# Reshaping a nanobody against a Methylobacterium DUF5615 protein

Our target was a DUF5615 domain-containing protein from Methylobacterium. The site comprised a helical stretch, a neighboring strand and the loop that follows it.

Target sequence: MKLVVDMNLSIAWIDALERRGFTAAHWSTIGPQDATDEAIMEWARANGAIVLTRDLDFGAALTRNALIAPSVIQLRCGRVELERHLALVTRVLSEHGGPLEIGAIITIEDERVRVRILDPNPIS

Starting nanobody: QLQLVESGGGLVQAGGSLRLSCTASGSTIIMGWFRQGPGKEREFVAYIYVGDGWTYYADSVKGRFTISRDNAKNTLYLQMNSLKSEDTAVYYCAAYPPGPETYLVWGKGTRVTVSS

The two are predicted to dock like this:
């Protein structure tokens, strides 16, 4: 699994995720700092990457446009505490790999995880 | 409510084989196996997509374990070959029922003990 970390999370997430065995890149190393959400999602789709973000707009855009990729993990918290939230994100990556592989919006709010599969009949 | 019932656990010698089964009481879109060894956190083993049969395995079991499903019986299998002592665990069936918002349902587990 490969992640792209949005600009609204610090670059410190990259080393933290890689220490847990995940491949990750921060958007600041990929494209313009003022890139649209659509540009980030298009890059993620083309590269088979999961978007990690604090922004609910990614999930909303996927739903509105009936898109099945990229998968998005949306971290809803008032203040990011790296080690605590890293543990939640890595649990999601480990436990919910099935939905994430086919297209899902996973929202982490506090300690609650909600899973929305983008296409319930994903393969024809 | 979706219910998952595992069977097929037992005692087996290292290098041996064992087949686990899990019967689901309702529709699923993704099914899988997880395991929890003594003193360890629960870990992913394998999953299968019900629609197209696409599979994915944890690195620790690749080439030794095969996940499969009988659609007519709504039954998930895990064929475990070349078993090692580190495969000793309680094996849990897990599944996602259909729906736009879903959740992971767990079975009660079946114990596998691999003796050296």
């Amino acid at each position: 699994m490969k992640l792209v970390v949005d600009m609204n999370l610090s670059i410190a997430w990259i080393d933290a995720l890689e220490r847990r065995g995940f491949t990750a890149a921060h958007w600041s190393t990929i494209g313009p700092q003022d890139a649209t959400d659509e540009a980030i999602m298009e890059w993620a789709r083309a590269n088979g990457a999961i978007v990690l973000t604090r922004d609910l707009d990614f999930g909303a855009a996927l739903t509105r446009n009936a898109l099945i990729a990229p998968s998005v993990i949306q971290l809803r918290c008032g203040r990011v505490e790296l080690e605590r939230h890293l543990a939640l994100v890595t649990r999601v990556l480990s436990e919910h790999g099935g939905p994430l592989e086919i297209g899902a919006i996973i929202t982490i709010e506090d300690e609650r995880v909600r899973v929305r599969i983008l296409d319930p009949n994903p393969i024809s | 409510q979706l219910q998952l019932v595992e069977s097929g656990g037992g005692l087996v010698q290292a290098g041996g084989s064992l087949r686990l089964s899990c019967t689901a009481s309702g529709s699923t879109i993704i099914m899988g196996w997880f395991r929890q060894g003594p003193g360890k956190e629960r870990e992913f083993v394998a999953y299968i997509y019900v629609g197209d049969g696409w599979t994915y395995y944890a690195d620790s079991v690749k080439g030794r374990f095969t996940i499969s499903r009988d659609n007519a019986k709504n039954t998930l299998y895990l064929q475990m070959n070349s078993l090692k002592s580190e495969d000793t665990a309680v094996y849990y069936c897990a599944a996602y029922p259909p729906g736009p918002e879903t959740y992971l349902v767990w079975g009660k587990g079946t114990r596998v003990t691999v003796s050296s």

Residues are numbered sequentially along each chain, without an antibody scheme. All structures and outcomes were predicted by computer, and none was measured. Each round edited the best design so far, which we'll call the reference, and only favored edits were carried forward.

## 1. Position 51

We began with glycine 51 to asparagine, which the calculation favored. Glycine had no steady contact, and asparagine only brushed target Asn121. The benefit may have been indirect, since binder Asp52 gained a hydrogen bond to the backbone of target Ile123. This became the reference.

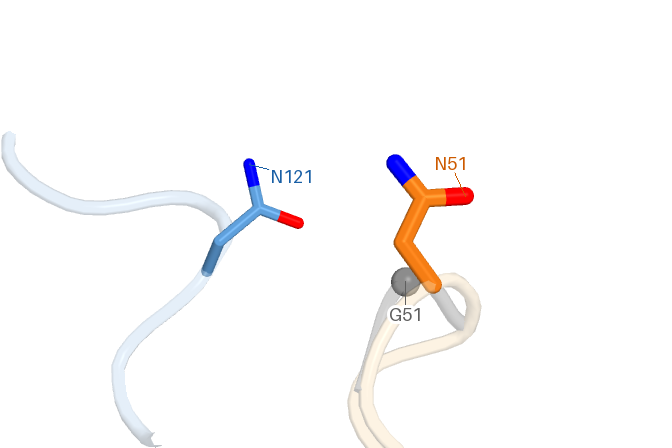
Glycine 51 (gray, overlaid on the new pose) to asparagine (orange), with target Asn121 (blue). In every panel, a dashed line is a polar contact in that particular model; the description keeps to bonds found in a majority of the models.

## 2. Position 96

Tyrosine 96 to asparagine was strongly disfavored. The tyrosine had hydrogen-bonded to target His96 and rested against His96, Pro99 and Val115. With asparagine, no reliable complex emerged. A small amide probably could not span helix and strand as the ring had.

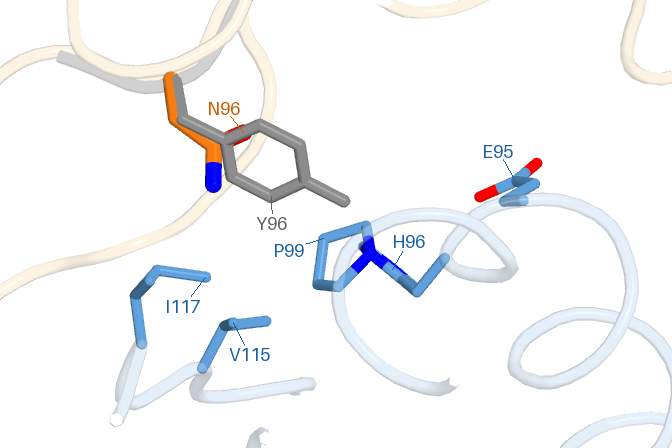
Tyrosine 96 to asparagine, overlaid on the earlier pose, with target His96, Pro99 and Val115.

## 3. Positions 52 and 56

Aspartate 52 to glutamine, together with tyrosine 56 to tryptophan, left the calculation indifferent. Glutamine traded contacts along target Asn121 to Ile123 for a hydrogen bond to Asp119, while tryptophan covered target Gly98 and Glu101 as tyrosine had. Neither edit was kept.

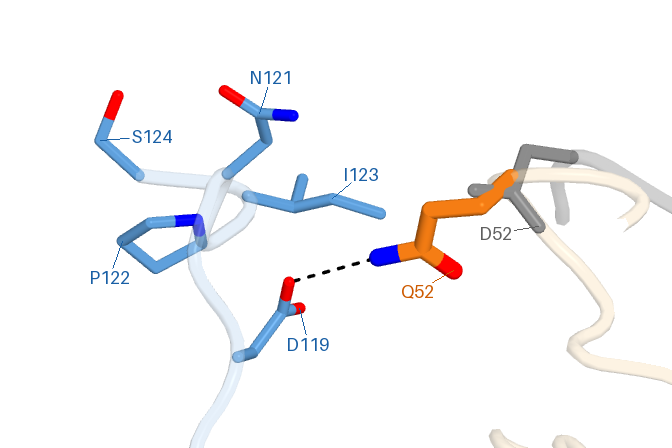
Aspartate 52 to glutamine, with target Asp119, Asn121 and Ile123.

## 4. Position 98

Proline 98 to arginine made essentially no difference. Neither residue held a steady contact with the target, and although some contacts shifted elsewhere, the reference stood.

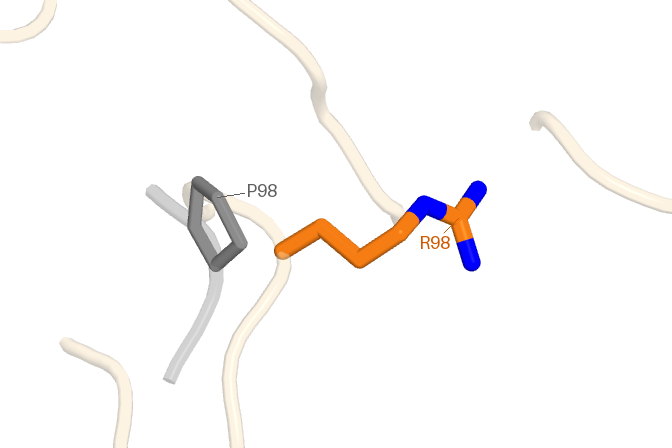
Proline 98 to arginine, with no target residue near enough to draw.

## 5. Position 29

Next came isoleucine 29 to tyrosine, heavily disfavored. Isoleucine had made a hydrophobic contact with target Ile117, and the variant could not be placed with confidence. The longer, polar-tipped ring was perhaps too bulky there.

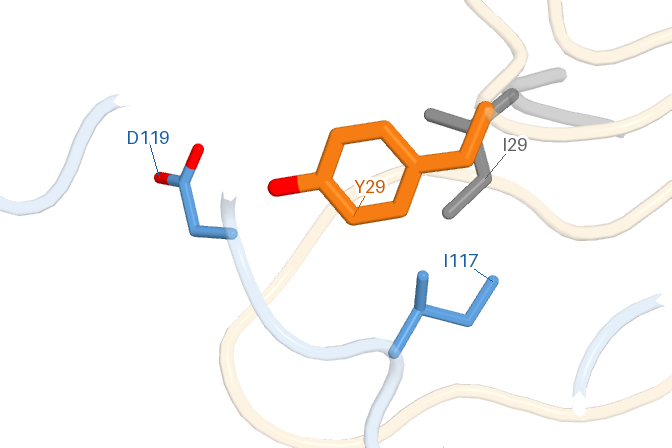
Isoleucine 29 to tyrosine, with target Ile117 and Asp119.

## 6. Positions 47 and 96

Pairing tyrosine 47 to phenylalanine with tyrosine 96 to valine was strongly disfavored, leaving no dependable pose. The first edit removed the hydroxyl that had bonded to the backbone of target Glu95. The second removed the ring lying against target His96, Pro99 and Val115. Either loss could have been responsible.

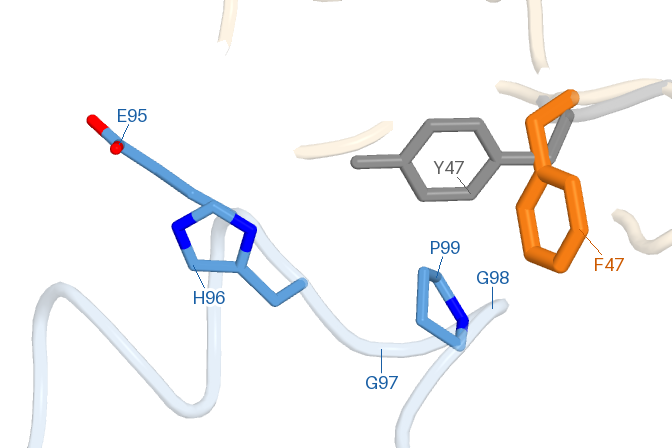
Tyrosine 47 to phenylalanine, overlaid on the earlier pose, with target Glu95, Gly98 and Pro99.

## 7. Position 102

Threonine 102 to methionine was disfavored by a wide margin, and the binder's placement became uncertain. Threonine had nestled against target Val115, with a hydrogen bond joining their backbones. Its short, beta-branched side chain suits extended conformations and may have supported that pairing.

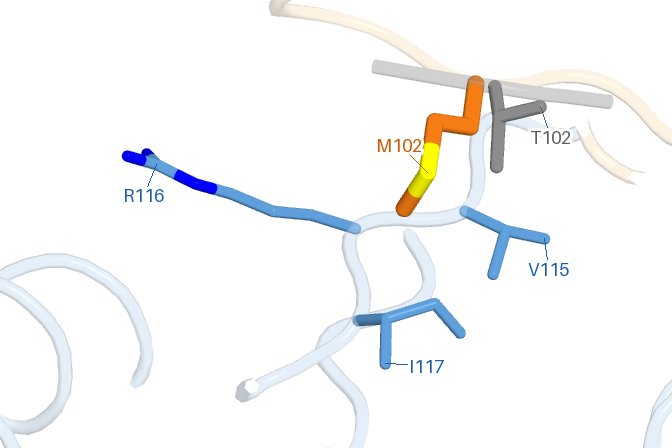
Threonine 102 to methionine, with target Val115, Arg116 and Ile117.

## 8. Positions 47 and 49

This round combined tyrosine 47 to phenylalanine with tyrosine 49 to phenylalanine, and the calculation sharply disfavored it. Binder Tyr47 had bonded to the backbone of target Glu95, while binder Tyr49 had lain against target Ile102, Pro120 and Pro122. Removing only their hydroxyls left no trustworthy complex, suggesting that at least one mattered.

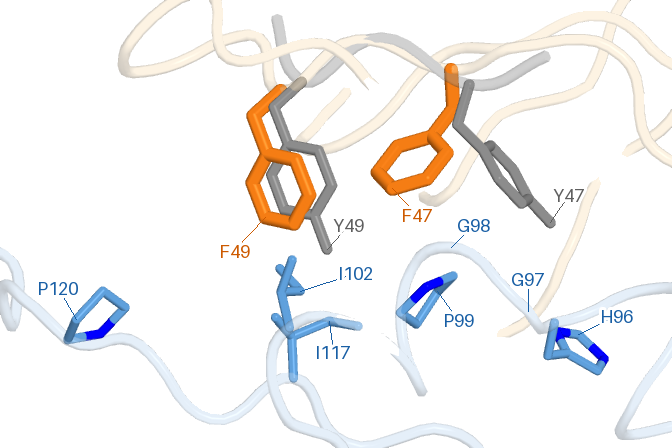
Tyrosines 47 and 49 to phenylalanine, with target Gly98, Pro99, Ile102 and Pro120.

## 9. Position 52

Aspartate 52 to phenylalanine was strongly disfavored. The ring reached target Pro120 and Asn121 but gave up the hydrogen bond to the Ile123 backbone, and binder Tyr49 and Trp54 lost touch with target Pro122. Since glutamine had been tolerated in round 3, this loop may prefer a polar partner.

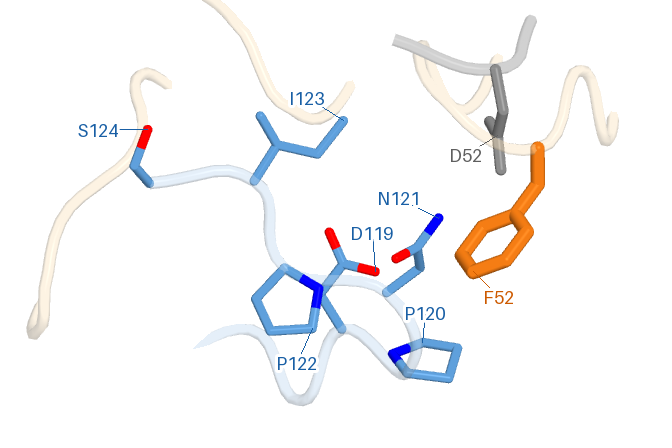
Aspartate 52 to phenylalanine, with target Pro120 through Ile123.

## 10. Position 51

Asparagine 51 to serine was disfavored. Serine merely grazed target Pro120, Asn121 and Pro122, and binder Asp52 lost its bond to the backbone of target Ile123. That bond had also vanished harmlessly in round 4, so the contacts offered an incomplete explanation.

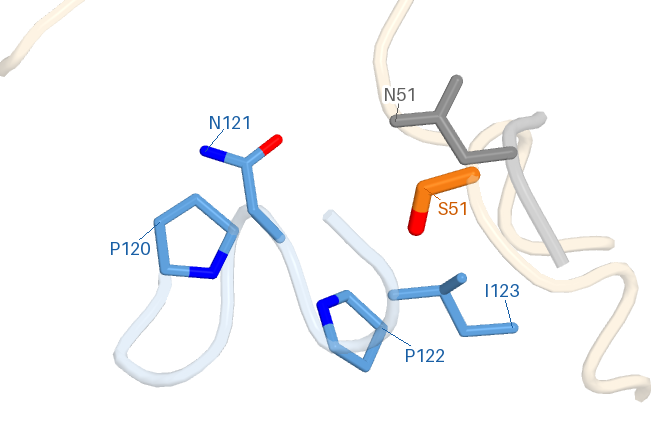
Asparagine 51 to serine, with target Pro120, Asn121 and Pro122.

## 11. Positions 30 and 103

Isoleucine 30 to methionine arrived with tyrosine 103 to glutamate, and the calculation favored the pair. Where isoleucine had touched target Ile117, flexible methionine reached Gly98, Pro99 and Ile102 on the helix. Glutamate replaced a tyrosine with no steady contact, lying along target Arg112 and Arg114 and forming a salt bridge with Arg112. Hydrophobic fit and complementary charge could each have helped, and both edits entered the reference.

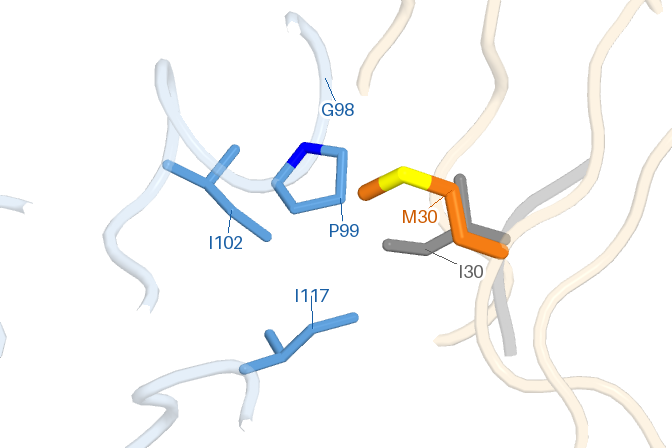
Isoleucine 30 to methionine, with target Gly98, Pro99, Ile102 and Ile117.

## 12. Positions 54 and 102

Together, tryptophan 54 to threonine and threonine 102 to serine were heavily disfavored, yielding no convincing pose. Tryptophan had spread across target Gly98, Glu101 and Ile102, and binder Thr102 had sat against target Val115. Both edits removed nonpolar surface, a plausible cost that we could not divide between them.

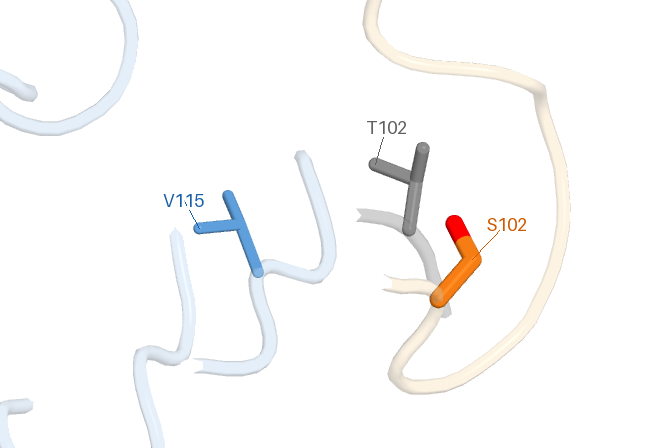
Threonine 102 to serine, with target Val115.

## 13. Position 30

Methionine 30 to tryptophan was sharply disfavored. Methionine had fitted against target Gly98, Pro99 and Ile102, whereas the variant found no reliable placement. A space that accepted isoleucine or methionine was probably too tight for a rigid indole.

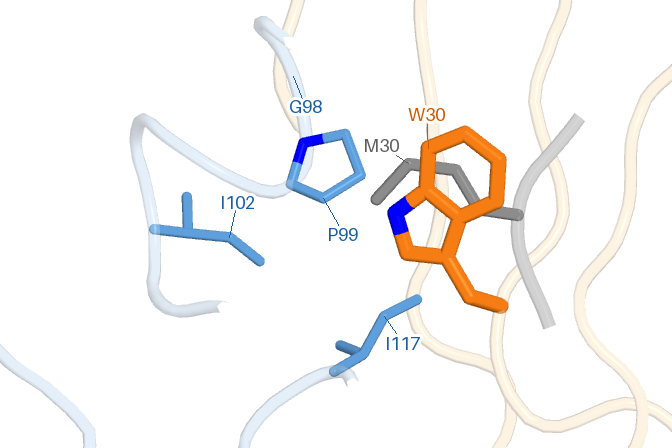
Methionine 30 to tryptophan, with target Gly98, Pro99 and Ile102.

## 14. Position 102

Then came threonine 102 to leucine, which the calculation strongly disfavored. The backbone hydrogen bond to target Val115 survived, but the packing against it did not. Like methionine and serine, leucine lacks a beta branch, so threonine's shape may have been what counted.

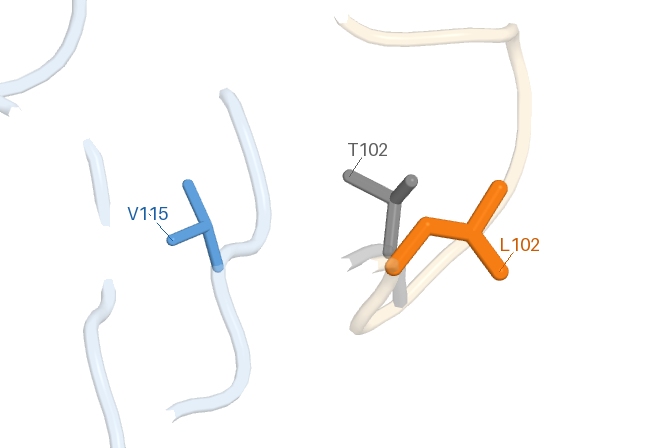
Threonine 102 to leucine, with target Val115.

## 15. Positions 29 and 101

Isoleucine 29 to valine, with glutamate 101 to tyrosine, was disfavored. Valine still touched target Ile117, and tyrosine lay against target Arg114 and Arg116, but binder Thr102 lost its packing with target Val115. Removing a negative charge beside Arg114 may have hurt, though neither edit was tested alone.

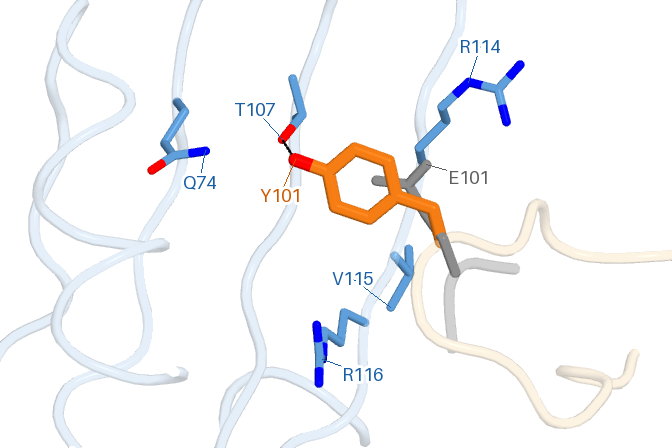
Glutamate 101 to tyrosine, with target Arg114, Val115 and Arg116.

## 16. Positions 96 and 104

Tyrosine 96 to aspartate plus leucine 104 to isoleucine was disfavored by a wide margin. Both original residues had leaned on target His96, and the variant's pose was unreliable. Given round 2, losing the tyrosine could have sufficed.

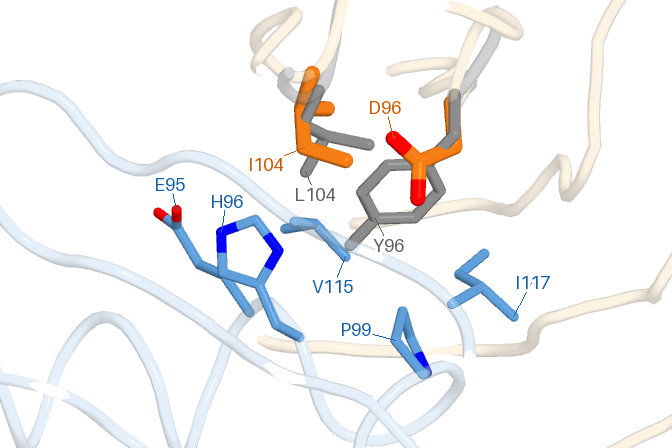
Tyrosine 96 to aspartate and leucine 104 to isoleucine, overlaid on the earlier pose, with target His96, Pro99 and Val115.

## 17. Position 51

Asparagine 51 to glycine restored the starting residue and was disfavored. By now the asparagine hydrogen-bonded to target Asp119 and touched Ile123, while glycine made no lasting contact. Taken with the serine result, this suggested that the amide's reach was useful.

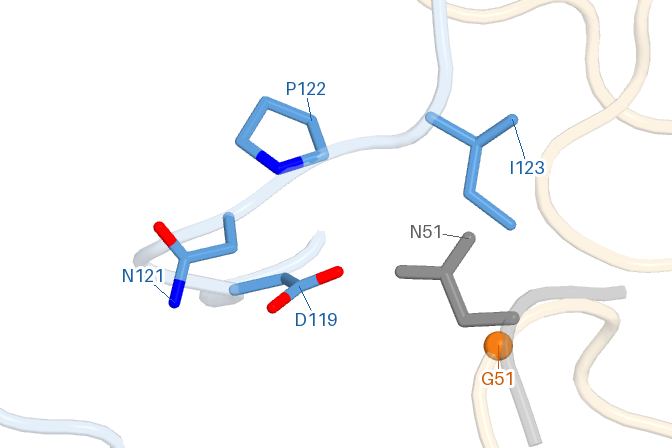
Asparagine 51 to glycine, with target Asp119 and Ile123.

## 18. Position 98

Proline 98 to arginine was tried again, and this time the calculation favored it, making it the reference. Arginine only skimmed target Ile123, so the contacts did not explain the gain. The binder had acquired Met30 and Glu103 since round 4, and the edit's value apparently depended on that background.

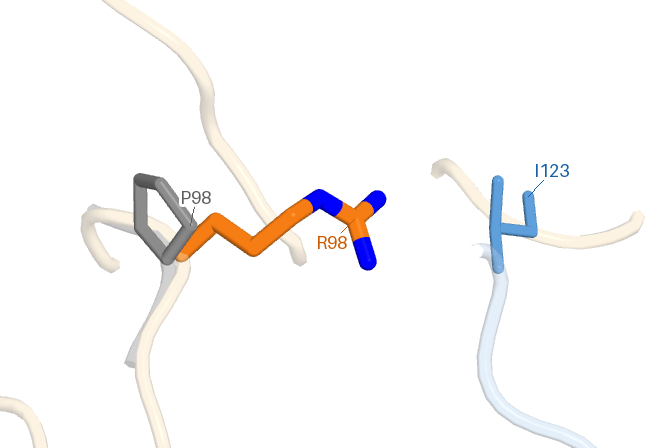
Proline 98 to arginine, with target Ile123.

## What this target wanted

The best design came from round 18 and was strongly favored over the start. It carried glycine 51 to asparagine, isoleucine 30 to methionine, tyrosine 103 to glutamate and proline 98 to arginine.

Final nanobody: QLQLVESGGGLVQAGGSLRLSCTASGSTIMMGWFRQGPGKEREFVAYIYVNDGWTYYADSVKGRFTISRDNAKNTLYLQMNSLKSEDTAVYYCAAYPRGPETELVWGKGTRVTVSS

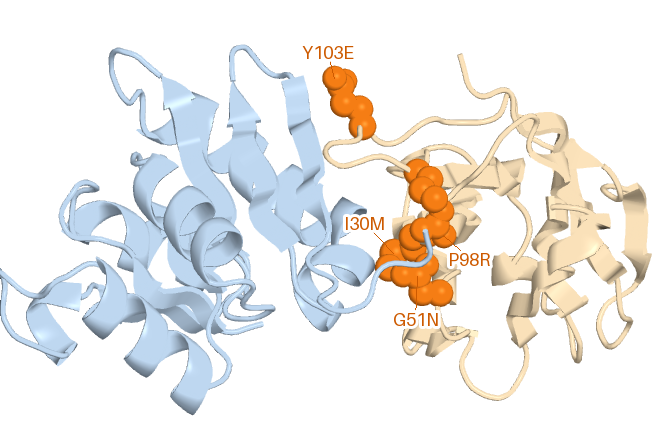
The final complex, with the target pale blue, the binder pale orange and the changed side chains as orange spheres.

Against the target's helical stretch, the predictions favored binder Tyr96, with its ring and hydrogen bond at target His96. Paired edits also supported binder Tyr47, Tyr49, Trp54 and a flexible, hydrophobic Met30, though less directly.

Along the strand, they favored binder Thr102 against target Val115 and a compact aliphatic residue at binder position 29 against target Ile117. Acidic residues at binder positions 101 and 103 appeared to suit target Arg114 and Arg112. Near the target's loop, the preference was for binder Asn51, a polar residue at 52 and, in the final background, Arg98.

The changes to avoid, by these predictions, were bulky aromatics at binder positions 29, 30 and 52, small replacements for Tyr96, stripping the hydroxyls from Tyr47 and Tyr49 together, and longer side chains in place of Thr102.